Single edits to a nanobody against a Malassezia CoA-binding domain-containing protein

A surface that mixes exposed hydrophobic side chains, charges of both signs and open loop backbone asks a binder to cover the nonpolar parts without stranding the polar groups between them. The site studied here, on a CoA-binding domain-containing protein from Malassezia, posed this problem for a nanobody. Nothing was measured: the structures were computed, and every statement about binding was inferred from them.

Target sequence, possibly one domain of the protein: MVSPAEQHAMHQFFRARQYAVVGASADRNKFGNKVLRWYIDRHLNVTPVHPSQSSIEGHMATKTLGDVMDQAPNPYEALTGVSIITPPSVSLKLLQDAISDKRISGFWLQPGAADALVVKWISEQPTDLQKKMIYSGPCILVEGDNLARMTGRL

Starting nanobody: EVQLVESGGGVVQPGGSLRLSCAASGFTISDYPMYWYRQAAGIERELIAAIYPGGRTYYVDSVKGRFTISRDNSENTMYLQMNSLRAEDTGLYYCARLSVDVADDGIDLAFIWGQGTLVTVSS

Residues are numbered sequentially along each chain, not by an antibody scheme. At the start, the binder's CDR3 lay against target F31, P87 and P111 and formed salt bridges with target K30. CDR2 met the target's N-terminus and E143, while binder Y35, L47 and F111 surrounded target V142. Each variant was made from the running best and compared with it.

The CDR3 edit D108T left predicted affinity about the same. The aspartate had rested against target K30 and formed a salt bridge with it, whereas threonine made a hydrogen bond to that lysine. A small neutral partner apparently served as well as a charged one, and the starting design remained the running best.

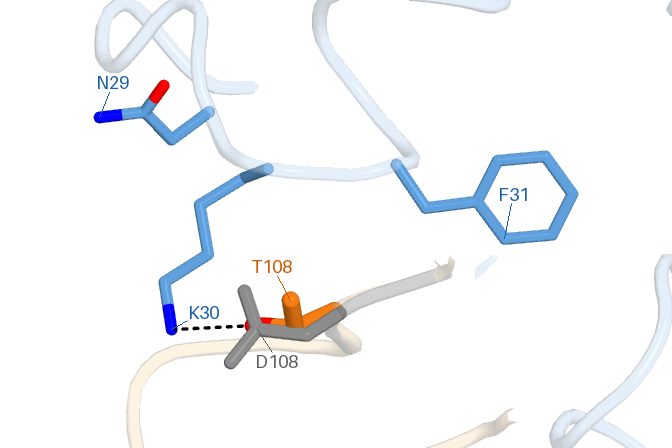
Binder edit D108T, with the old side chain in gray, the new one in orange and target N29, K30 and F31 in blue. In every panel, a dashed line is a polar contact in that particular model; the text follows the consensus of the predictions, so the two can differ.

R56S, in CDR2, was predicted to strengthen binding greatly. Serine kept the contact with target V2 but gave up arginine's salt bridge to target E143. Meanwhile, binder L47 gained contact with E143 and binder Y52 with V2. The long arginine may have kept its neighbors from settling against the target, at a cost its exposed salt bridge did not repay. The edit was carried forward.

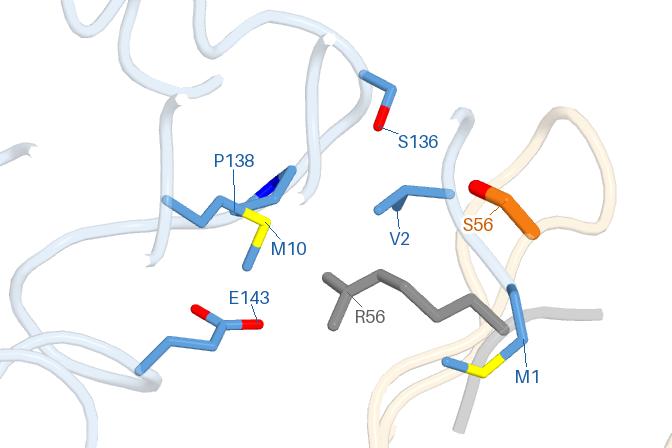
Binder edit R56S with target M1, V2, M10, S136, P138 and E143.

With F111Y in CDR3, predicted affinity fell. Both rings lay against target V142, but the surroundings shifted: binder L98 moved from target P111 to V142, binder Y52 lost target G137, and the backbone of binder L109 gained a hydrogen bond to target K34. The added hydroxyl may have been hard to accommodate in this nonpolar cluster. Phenylalanine was retained.

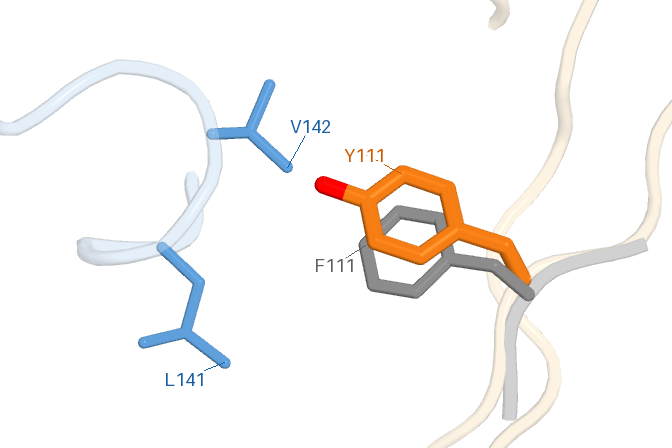
Binder edit F111Y beside target L141 and V142.

The CDR2 variant Y52R was predicted to bind far worse. Tyrosine had covered target V2, G137 and P138 while hydrogen bonding to E143. Arginine formed a salt bridge with E143 but otherwise touched only P138. Binder L47 also lost its contact with E143, although binder G54 gained a main-chain hydrogen bond to target M1. Charge pairing seemed a poor substitute for the ring's broad surface, and the edit was dropped.

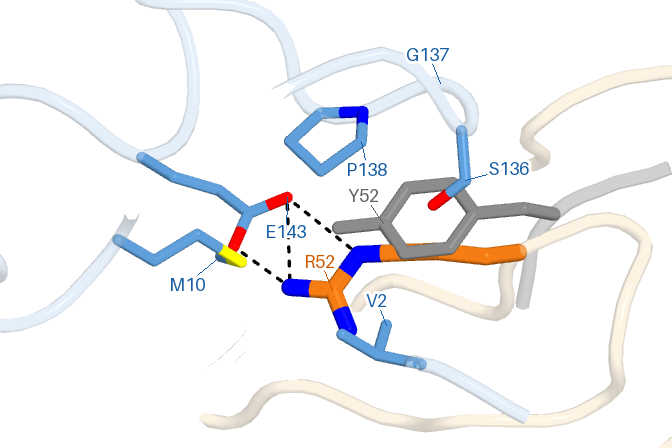
Binder edit Y52R among target V2, M10, S136, G137, P138 and E143.

Y52I was predicted to impair binding severely and was set aside. The variant could not be placed reliably on the target, so no new contacts could be read. A branched aliphatic side chain presumably replaced neither tyrosine's flat face nor its hydrogen bond to target E143.

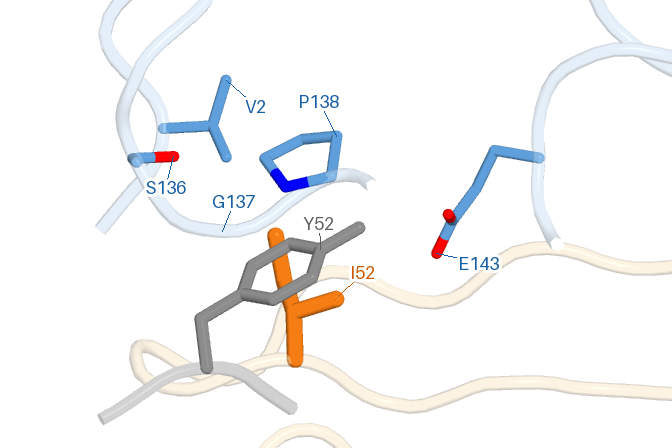
Binder edit Y52I with target V2, S136, G137, P138 and E143.

Predicted affinity rose with G54N in CDR2. Glycine had made no consistent target contact in the running best, and asparagine only grazed target S136. A small amide could suit this polar loop edge, but so slight a contact did not explain the gain. G54N joined R56S in the running best.

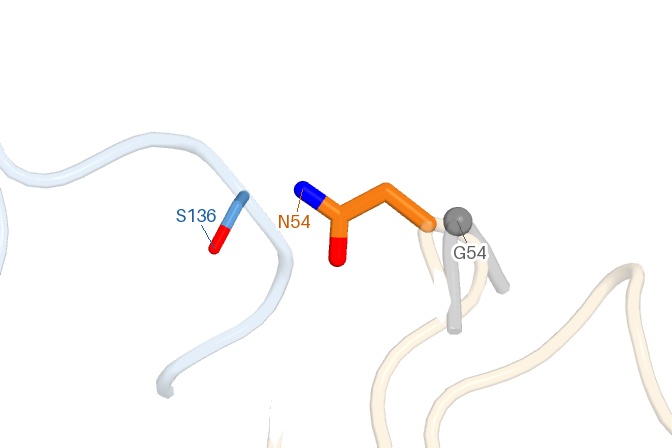
Binder edit G54N near target S136.

D108Q was predicted to weaken binding and was not kept. Glutamine still lay against target K30 but made no polar bond in place of the salt bridge, and binder T57 lost a hydrogen bond to the backbone of target M1. The longer side chain may have positioned its amide poorly for the lysine.

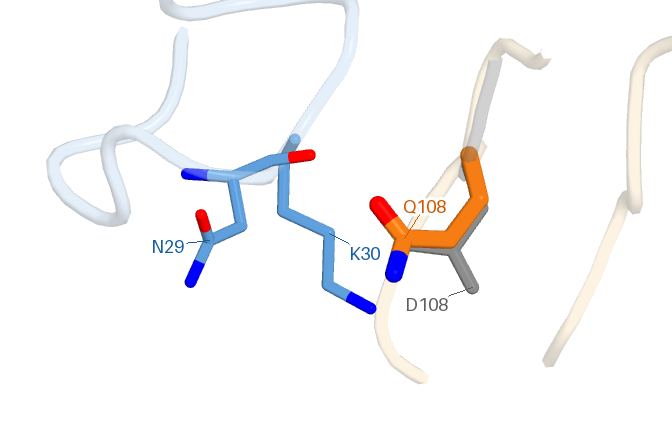
Binder edit D108Q with target N29 and K30.

D108T, now made alongside G54N/R56S, produced no appreciable change in predicted binding. Threonine lost the salt bridge and merely brushed target N29, K30 and F31, while binder L98 gained contact with target C139. This suggested that a small polar residue was tolerated even without a bond to the lysine. The running best kept D108.

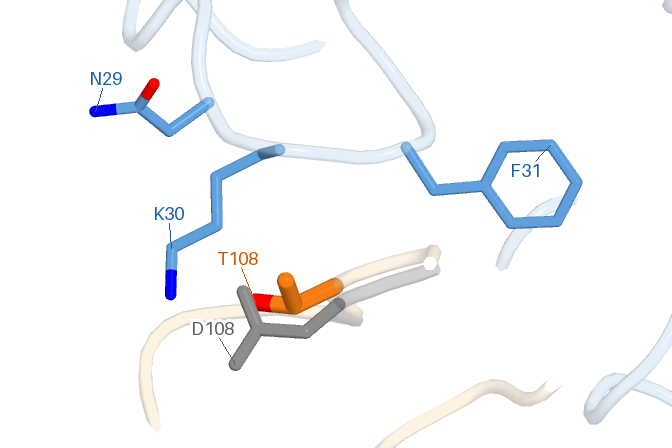
Binder edit D108T beside target N29, K30 and F31.

N54E was predicted to destabilize the complex. In place of asparagine's light touch on target S136, glutamate lay against target M1 and hydrogen bonded to the backbone of V2. Binder L98 gained target C139, and binder V102 and I107 gained target G112. However, binder Y52 came away from target S136 and G137, and binder T57 lost its bond to M1. The new contacts may have come at the expense of the tyrosine's seating, and N54 stayed.

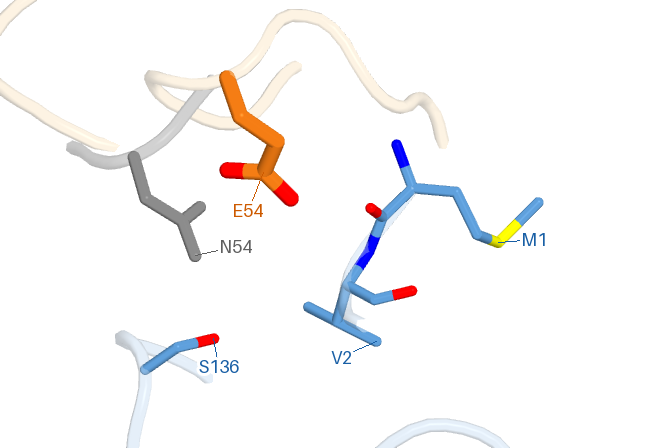
Binder edit N54E with target M1, V2 and S136.

The CDR2 variant Y58F was predicted to bind about as well as the running best and was not adopted. Phenylalanine preserved the contacts with target M10, E143 and L147 and added N146, which suggested that the hydroxyl was dispensable. Binder T57 lost its hydrogen bond to target M1 here too, so that loss alone was unlikely to explain the results for D108Q and N54E.

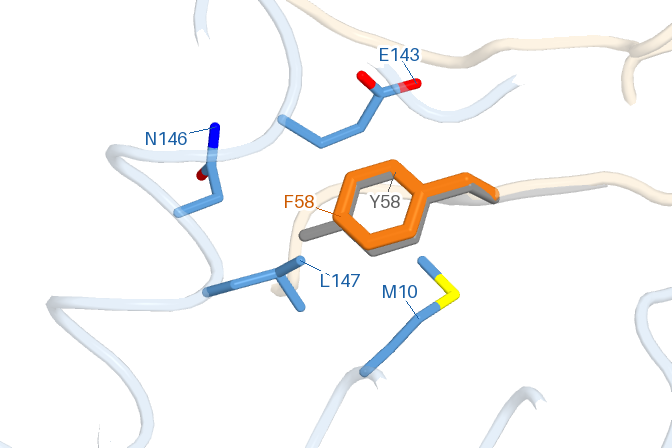
Binder edit Y58F among target M10, E143, N146 and L147.

Predicted affinity fell with D108I, and the edit was discarded. Isoleucine remained against target K30 without the salt bridge, and the bond from binder T57 to target M1 was again absent. A hydrocarbon side chain can meet the stem of a lysine but offers nothing to its charged tip, which may explain why it fared worse than the similarly branched threonine.

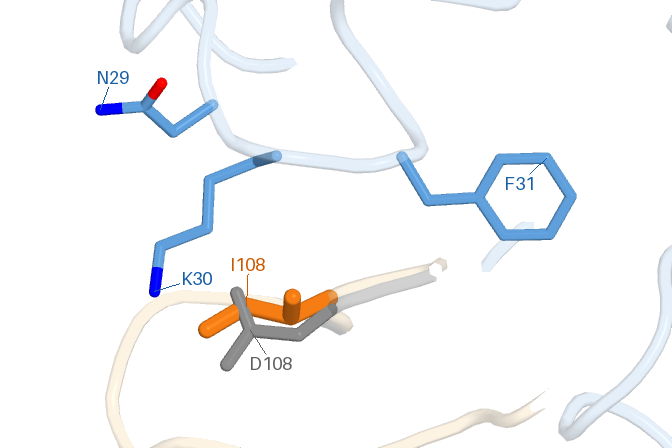
Binder edit D108I with target N29, K30 and F31.

L109M, in CDR3, was predicted neither to strengthen nor to weaken binding noticeably. Leucine had contacted target F31, whereas methionine also reached K34 and L141, and binder L98 picked up target C139. The cost of ordering a more flexible side chain may have offset the wider reach. L109 remained in place.

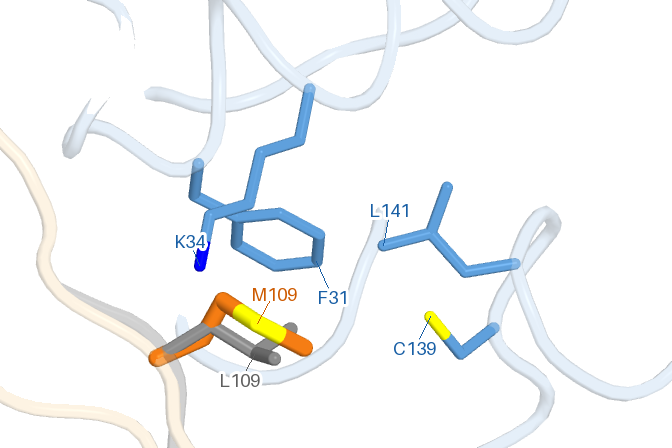
Binder edit L109M with target F31, K34, C139 and L141.

P33N, in CDR1, was predicted to improve binding. Proline had scarcely reached target G137, while asparagine rested against it and hydrogen bonded to its backbone. Glycine leaves its main chain accessible, and an amide can use that opening as proline cannot. Binder L98 also gained target C139, but that contact had appeared in variants with no benefit, making the hydrogen bond the likelier cause. The running best became P33N/G54N/R56S.

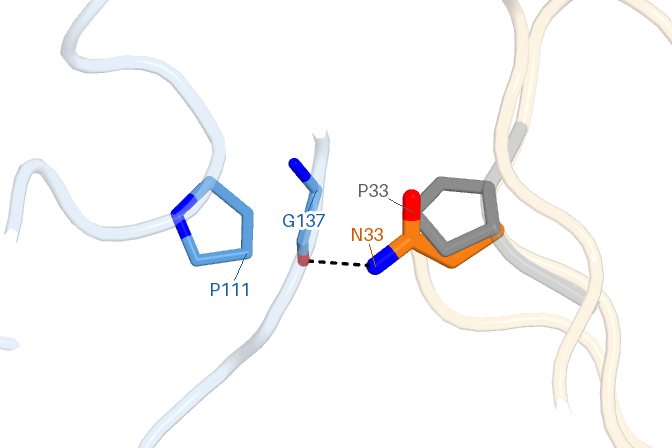
Binder edit P33N near target P111 and G137.

With G55A in CDR2, predicted affinity held steady. Neither glycine nor alanine made a lasting contact with the target, so the extra methyl group appeared to sit outside the interface. It was not carried forward.

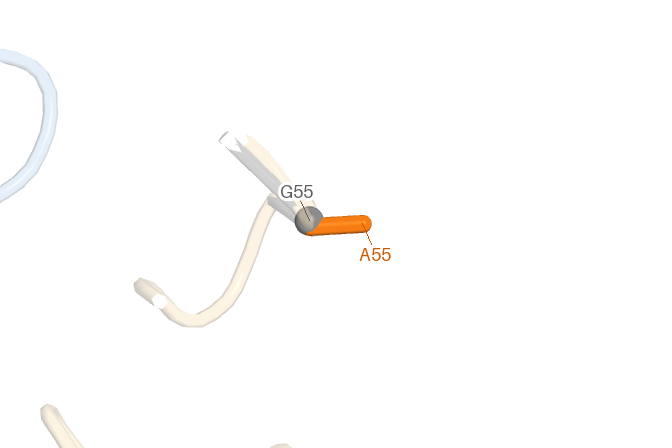
Binder edit G55A, with no target residue close enough to be drawn.

Y52S was predicted to weaken binding sharply and was rejected. Tyrosine had spanned target V2, S136, G137 and P138 and bonded to E143, while the serine variant yielded no dependable model of the complex. Together with the arginine and isoleucine variants, this suggested that neither a polar group nor nonpolar bulk sufficed without the aromatic ring.

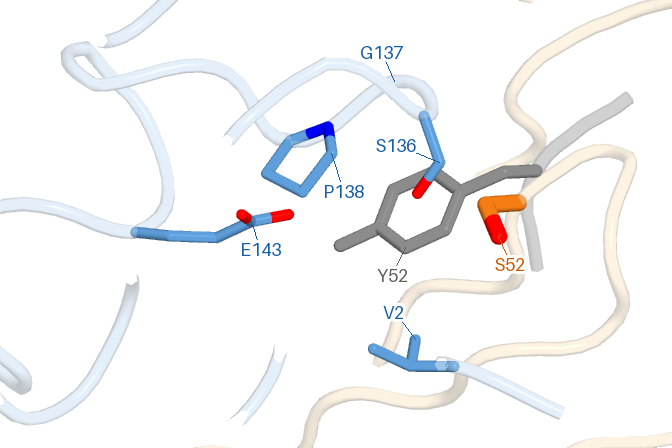
Binder edit Y52S with target V2, S136, G137, P138 and E143.

D108N left the predicted stability of the complex essentially unchanged. Asparagine, close to aspartate in size and shape, exchanged the salt bridge to target K30 for a hydrogen bond. As with threonine, shortness and polarity seemed to matter more than charge. The running best was unaltered.

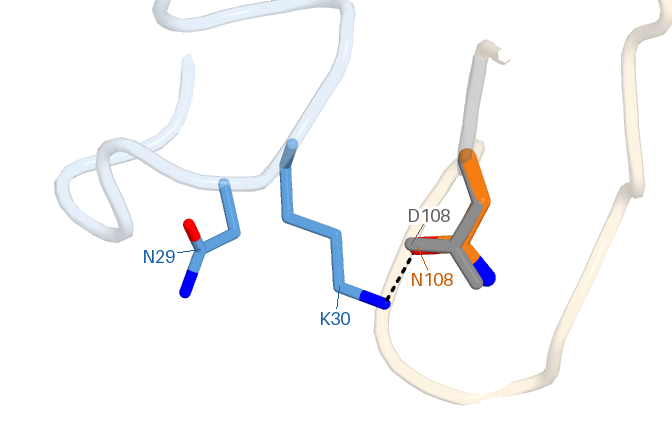
Binder edit D108N beside target N29 and K30.

The best design overall was P33N/G54N/R56S. It was predicted to bind far better than the starting nanobody, and its interface was modelled with confidence.

Final nanobody: EVQLVESGGGVVQPGGSLRLSCAASGFTISDYNMYWYRQAAGIERELIAAIYPNGSTYYVDSVKGRFTISRDNSENTMYLQMNSLRAEDTGLYYCARLSVDVADDGIDLAFIWGQGTLVTVSS

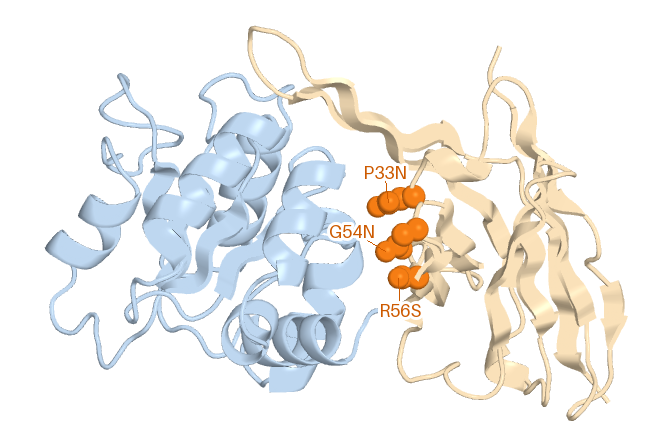
The final complex, with the target in pale blue, the binder in pale orange and the side chains of P33N/G54N/R56S as orange spheres.

The predictions favored a binder with tyrosine at position 52, its ring spread over target V2 and the S136 to P138 loop and its hydroxyl bonded to E143. Around it they favored small, neutral, polar side chains: asparagine at 33 for the backbone of target G137, asparagine at 54, and serine at 56, which in the final model bonded to the backbone of target M1. Phenylalanine was preferred at binder position 111, where it joined Y35 and L47 around target V142. Either tyrosine or phenylalanine served at 58, and either leucine or methionine at 109. Opposite target K30, position 108 called for a short polar residue, whether aspartate, asparagine or threonine. Binder L98, V100, V102 and I107 supplied further nonpolar contacts, and D105 a salt bridge to K30, although these were not varied.

The predictions disfavored replacing Y52 with a nonaromatic residue, placing glutamate at 54 or arginine at 56, adding a hydroxyl at 111, and putting glutamine or isoleucine at 108. Extra contacts and opposite charges did not by themselves raise predicted affinity, which was highest when the aromatic side chains stayed seated and compact polar ones met the target's loops.